# Mutating a nanobody against an EthD domain protein

The target is an EthD domain-containing protein from Candidatus Schekmanbacteria.

Target sequence: MLNIIVCYRLKPEVTNEEYEKYFKQEKYPLVMSFPSVNTFKLNRVMETLEGKGTADYVGVLEIESLASYQRDRETIEFQEFLSKWITFVEPSSINVSYVEEVRI

Starting nanobody, numbered sequentially along the chain: QVQLQESGGGLVQAGGSLRLSCAASGNIDSILGEGWYRQAPGKEREFVASILEGDLIFYADSVKGRFTISRDNAKNTVYLQMNSLKPEDTAVYYCAVPVRIGRSTRKPETYWGQGTQVTVSS

Co-folded model of the target and the binder:
Amino acid sequence: MLNIIVCYRLKPEVTNEEYEKYFKQEKYPLVMSFPSVNTFKLNRVMETLEGKGTADYVGVLEIESLASYQRDRETIEFQEFLSKWITFVEPSSINVSYVEEVRI
Amino acid sequence: QVQLQESGGGLVQAGGSLRLSCAASGNIDSILGEGWYRQAPGKEREFVASILEGDLIFYADSVKGRFTISRDNAKNTVYLQMNSLKPEDTAVYYCAVPVRIGRSTRKPETYWGQGTQVTVSS
Repeated sequence: MLNIIVCYRLKPEVTNEEYEKYFKQEKYPLVMSFPSVNTFKLNRVMETLEGKGTADYVGVLEIESLASYQRDRETIEFQEFLSKWITFVEPSSINVSYVEEVRI
Repeated sequence: QVQLQESGGGLVQAGGSLRLSCAASGNIDSILGEGWYRQAPGKEREFVASILEGDLIFYADSVKGRFTISRDNAKNTVYLQMNSLKPEDTAVYYCAVPVRIGRSTRKPETYWGQGTQVTVSS
């Protein structure tokens, strides 16, 4: 299973309620419209159990392939999405990883 | 309103370099980032590179390692340094600026420059 893991904090002036409204109304439908995206789940960090918290949200995107995801990223629609999304989040907090499940 | 002024295009031999500039003015607080796209004759416009808030940078696979996008915040200007140019890079290059209209849920609108010709001869 091939996934993109996206971790970030919201800007101080953005509430969880405002961001989750944007996610439900705009981000989720738009991200699911890209050909490479099979599933998209958003996780709100409720509490940091150990260490210093570095994220407010963890997004998990199941993709067909990194190559197909890169083609989606090169579209104007994807770039416009990014420019809107960045208005809600602290850019210095963004961490994006391409990951593969380690089974067993 | 946002006004864009592109410069830096021209004719160059294969293997050469050019530096494109896109200066933005007007309602600068509404600018969400800046990108470059290109269109060769008979082809669709394609993404080249972008730089968003927080210096988040993206490149098309076809230019990665050869092109570098950067920003001078004091001048509100974004540069595209194009090295190791190939005839396949010949195109009209367009600066694109997504602009926010308030904090509404509306999609950003993108302002486009008029384009600057880059021609790479063999």

All structures and binding outcomes here are computer predictions, not measurements.

## CDR3 and CDR2

Q: The binder's P98 rests on target S83, while its T105 has no steady contact. True or false: P98H/T105K would impair recognition?

A: False; predicted recognition stays steady, and the starting design remains the incumbent. H98 still rests on S83 and K105 finds no partner, so little changes at the interface.

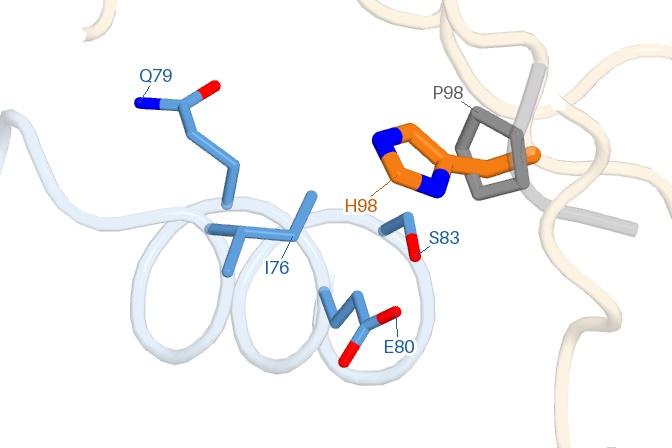
P98H near target I76, Q79, E80 and S83, with the old side chain gray, the new one orange and target residues blue. Here and below, any dashes link polar atoms that lie close in one sampled model; the text goes by what most predictions agree on, which may be fewer bonds.

Q: In CDR2, E53 forms a salt bridge with target K11 and touches P91, while F58 lies against target R73 and L82. Would E53I/F58S beat the incumbent?

A: Probably not; it is predicted to fall short. I53 meets target I86 and S58 hydrogen-bonds to R73, but these may not repay the lost charge pair and aromatic packing. Binder L32 and R100 also leave target T87.

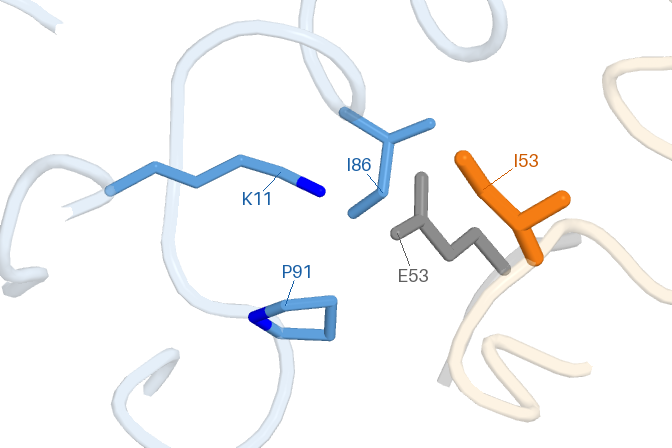
E53I with target K11, I86 and P91.

Q: CDR2's S50 hydrogen-bonds to target Q79, and the backbone of its Y59 to target Q70. Does S50A/Y59L give better affinity?

A: No, predicted affinity is poorer. Alanine has no hydroxyl to offer Q79, and L59 makes no lasting contact. Losing both hydrogen bonds is a plausible cause, though contacts with target T87 disappear too.

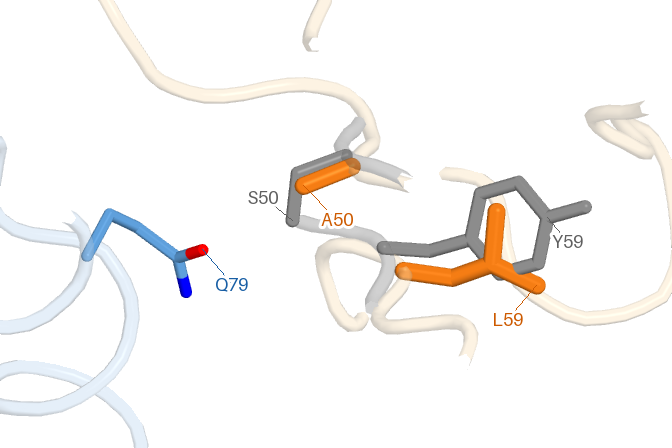
Y59L and S50A with target Q79.

Q: Binder L52 packs against target L82, and binder R100 against T87. Does L52T/R100Y weaken binding?

A: Yes, in the model it does. T52 touches target L82 and I86, while Y100 lies on S83 and K84 and hydrogen-bonds to the E80 backbone. Binder P108 loses K84. These largely added contacts do not explain the decline, although threonine may suit the nonpolar patch less well than leucine.

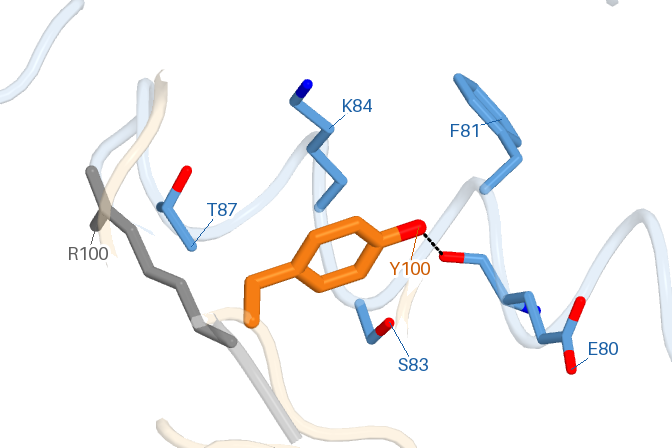
R100Y with target E80, F81, S83, K84 and T87.

## CDR1 and CDR3

Q: Neither G33 in CDR1 nor E109 in CDR3 touches the target consistently. Is G33N/E109K likely to hurt the interaction?

A: No, it is predicted to help, and the variant becomes the incumbent. N33 hydrogen-bonds to target S83 and to both the side chain and backbone of Q79, while K109 makes no steady contact. An amide that can donate and accept hydrogen bonds is the likelier source of the gain, but this trial cannot separate the mutations.

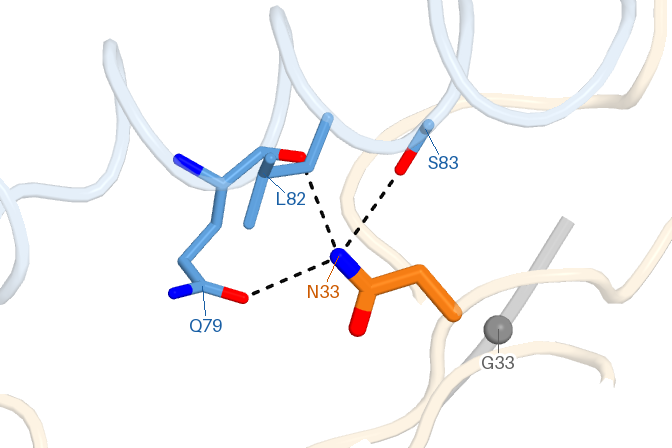
G33N with target Q79, L82 and S83.

Q: In the incumbent's CDR3, V99 grazes target S83. R103 forms a salt bridge with target E13, hydrogen-bonds to K84 and T87, and packs against T87 and F88. Would V99I/R103K make a stronger or weaker binder?

A: Neither; predicted binding is comparable, so the incumbent stays. I99 still only grazes S83, and K103 keeps none of the arginine's contacts. That this costs so little suggests those contacts were not essential.

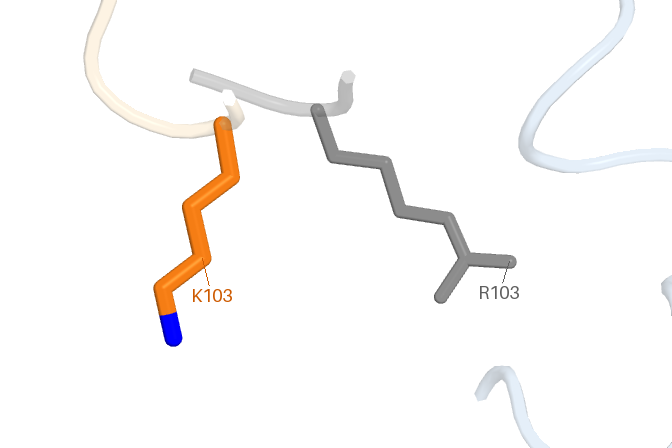
R103K, with the old binder laid onto the new pose and no target residue close enough to draw.

## Along the target helix from R73 to F88

Q: Binder F58 lies against target R73 and L82, and binder T105 brushes E26 and K84. True or false: F58M/T105S would impair recognition?

A: False; predicted recognition improves, making this the new incumbent. M58 keeps both partners, S105 just brushes target T87, and the pose shifts, bringing binder L32 back onto T87. Flexible, nonpolar methionine may let the binder settle better, but the contacts give no clear explanation.

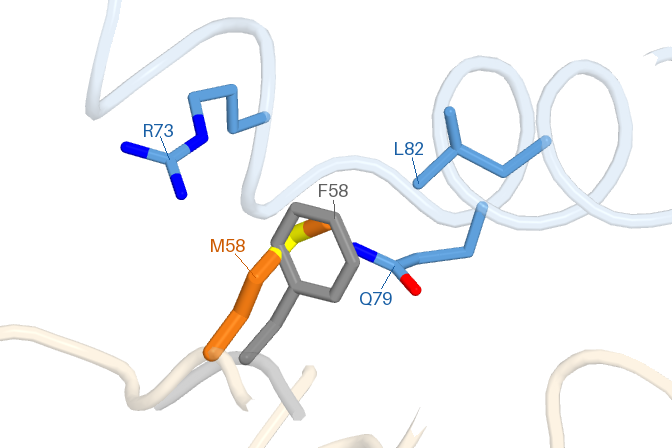
F58M with target R73, Q79 and L82.

Q: In CDR3, P98 touches target S83, and P108 touches S83 and K84. Would P98I/P108I beat the incumbent?

A: Most likely, yes, by the prediction, and both mutations are carried forward. I98 spans target Q79, E80 and S83, while I108 covers E80 and K84. Binder N33 and T110 also regain hydrogen bonds to S83 and E80, respectively. The isoleucines probably fit well against the carbon portions of these polar side chains.

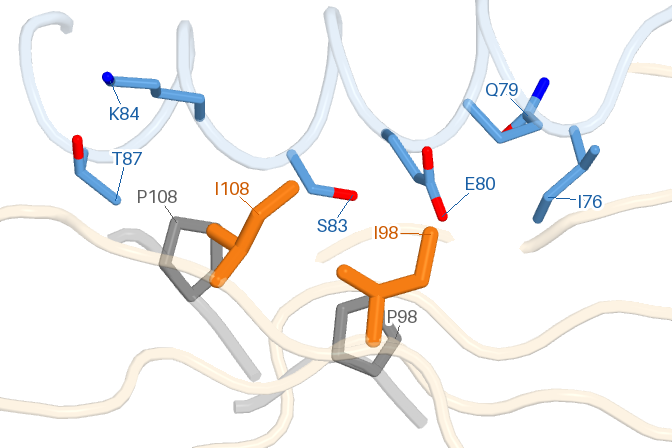
P98I and P108I with target I76, Q79, E80, S83, K84 and T87.

Q: Binder R106 forms a salt bridge with target E18, hydrogen-bonds to the T87 backbone and packs against T87 and F88. Binder T110 hydrogen-bonds to E80. Does R106H/T110K give better affinity?

A: No, predicted affinity is about equal, and the incumbent stands. H106 keeps the T87 and F88 contacts and hydrogen-bonds to E18, while K110 pairs with E80 and touches I76. One salt bridge is traded for another, which may leave things even.

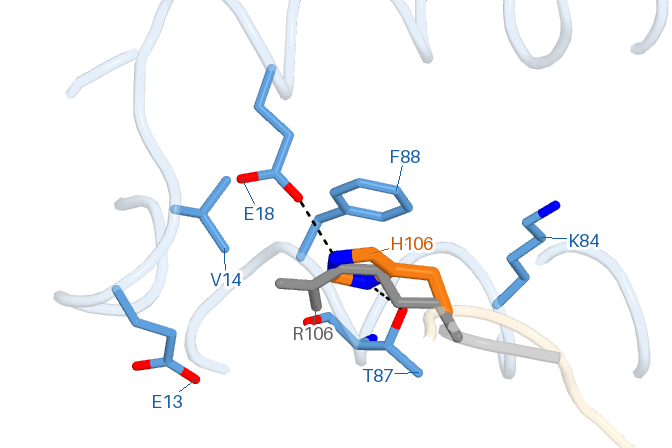
R106H with target E13, V14, E18, K84, T87 and F88.

## Around target T87 and P91

Q: CDR2's G54 scarcely reaches target P91, and CDR3's R100 rests on T87. Does G54W/R100Y weaken binding?

A: Yes, the predicted loss is large. W54 packs against P91, but Y100 has no steady partner and binder L32 loses target I86. Replacing glycine with so much bulk may strain the loop. However, R100Y also appeared in an earlier weaker variant, so either mutation could be responsible.

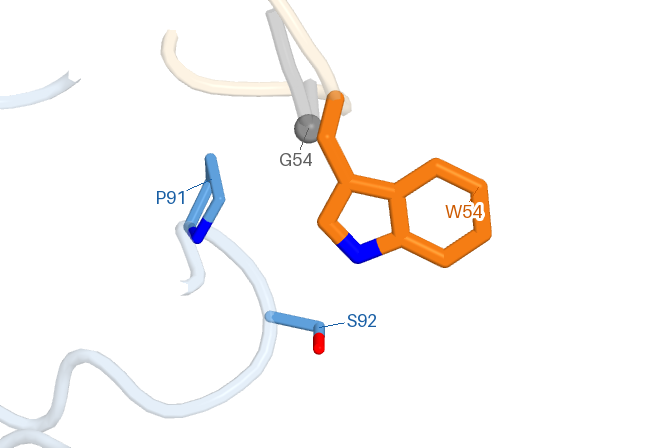
G54W with target P91 and S92.

Q: Binder R100 rests on target T87, while binder G102 has no regular contact. Is R100L/G102D likely to hurt the interaction?

A: No, the modelled interaction stays about the same, and neither mutation is kept. L100 still touches T87 and D102 finds no partner. Position 100 apparently does not need a positive charge.

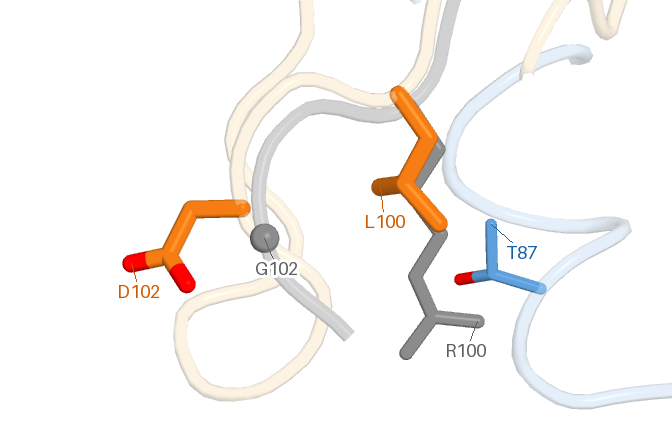
R100L and G102D with target T87.

## Facing target Q79 to I86

Q: Binder L52 packs against target L82 and I86, and binder I98 against Q79, E80 and S83. Would L52I/I98G make a stronger or weaker binder?

A: Much weaker, the model predicts. I52 keeps both partners, but G98 loses all of its own, and binder L32 comes away from target S83, I86 and T87. Removing the side chain at 98 probably leaves a gap, though a cost from L52I cannot be excluded.

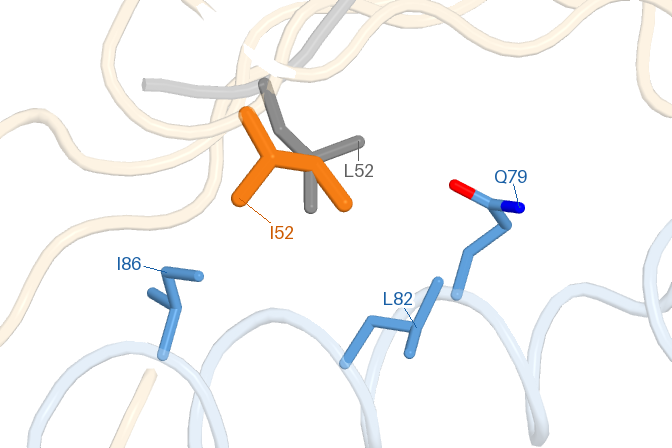
L52I with target Q79, L82 and I86.

Q: Binder N33 hydrogen-bonds to target Q79 and S83, and binder T110 to E80. True or false: N33L/T110R would impair recognition?

A: True; predicted recognition is severely impaired. R110 forms a salt bridge with E80, but L33 can only lean on Q79, with no side-chain hydrogen bonds. Since a positive residue at 110 was tolerated earlier, losing the asparagine is the likelier cause.

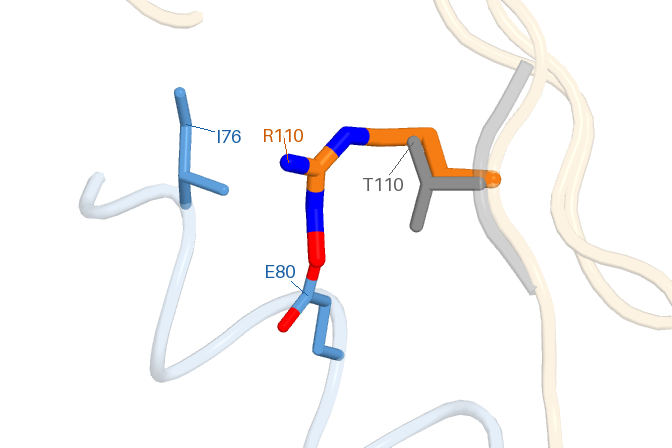
T110R with target I76 and E80.

Q: Binder L52 sits on target L82 and I86, and binder R100 on T87. Would L52H/R100L beat the incumbent?

A: Probably not; it falls short in the prediction. H52 touches S83 and I86 but leaves L82, L100 barely reaches T87, and binder N33 loses its bond to S83. R100L was tolerated alongside G102D, which points to polar histidine as a poor match for this nonpolar patch.

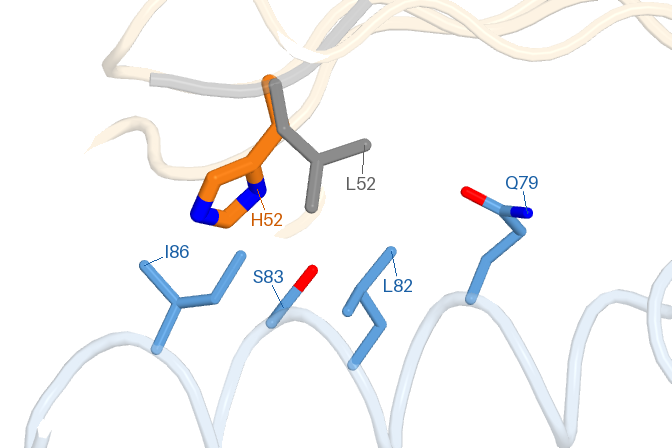
L52H with target Q79, L82, S83 and I86.

Q: In CDR2, L52 contacts target L82 and I86, and E53 contacts P91. Does L52W/E53Y give better affinity?

A: No, computed affinity is poorer. W52 keeps both partners and adds a hydrogen bond to target Q79, but Y53 hardly touches P91, and binder N33 again loses its bond to S83. The larger rings may disturb the neighboring fit.

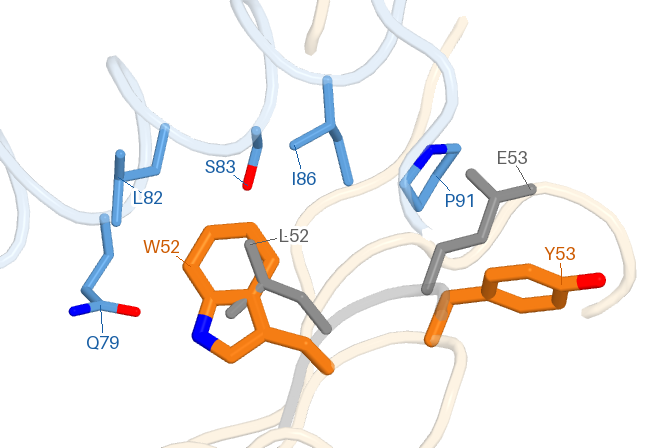
L52W and E53Y with target Q79, L82, S83, I86 and P91.

Q: CDR1's L32 packs against target S83, I86 and T87, and CDR3's I98 against Q79, E80 and S83. Does L32I/I98L weaken binding?

A: No, predicted binding looks unaffected, and the incumbent stays. L98 keeps all the isoleucine's partners, while I32 retains only S83. Both positions seem to accept a similar aliphatic side chain.

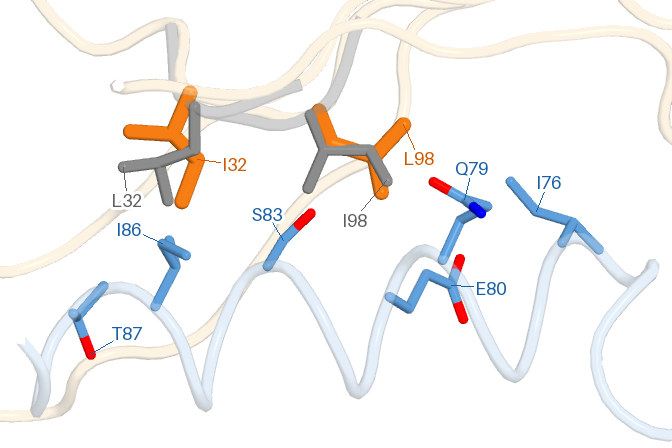
I98L and L32I with target I76, Q79, E80, S83, I86 and T87.

## What the target wants from a binder

The best design carries G33N/F58M/P98I/T105S/P108I/E109K. It is predicted to bind far better than the starting nanobody, with a confidently modelled interface.

Its sequence: QVQLQESGGGLVQAGGSLRLSCAASGNIDSILNEGWYRQAPGKEREFVASILEGDLIMYADSVKGRFTISRDNAKNTVYLQMNSLKPEDTAVYYCAVIVRIGRSSRKIKTYWGQGTQVTVSS

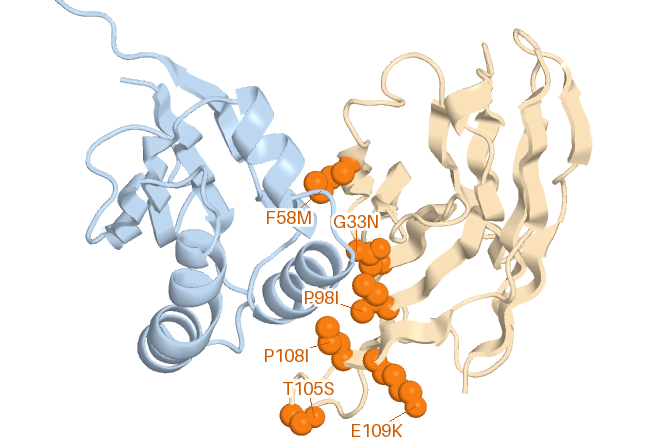
The final complex, with the target pale blue, the binder pale orange and side chains that differ from the start as orange spheres.

The predictions favor a binder that follows the target helix from I76 to F88. Target Q79 and S83 call for compact hydrogen-bonding partners, supplied by binder N33 and, for Q79, S50. Around these, medium-sized nonpolar side chains fare best: isoleucine or leucine at binder position 98 and isoleucine at 108 over target Q79 to K84, leucine at 52 on L82 and I86, leucine or isoleucine at 32 by S83, and methionine at 58 against F78.

The binder's framework Y37, F47 and W112, never varied here, cover target E74, I76 and Q79. Binder positions 106 and 110 reach target E18 and E80, where the models accept either hydrogen bonds or salt bridges.

The predictions argue against removing the side chain at 98, making 33 or 50 nonpolar, replacing L52 or E53, and placing large aromatics at 54 or 100. Because mutations came in pairs, each of these warnings is an inference. Added contacts alone do not guarantee better predicted binding, and preserving the fit around target Q79 and S83 appears to matter more.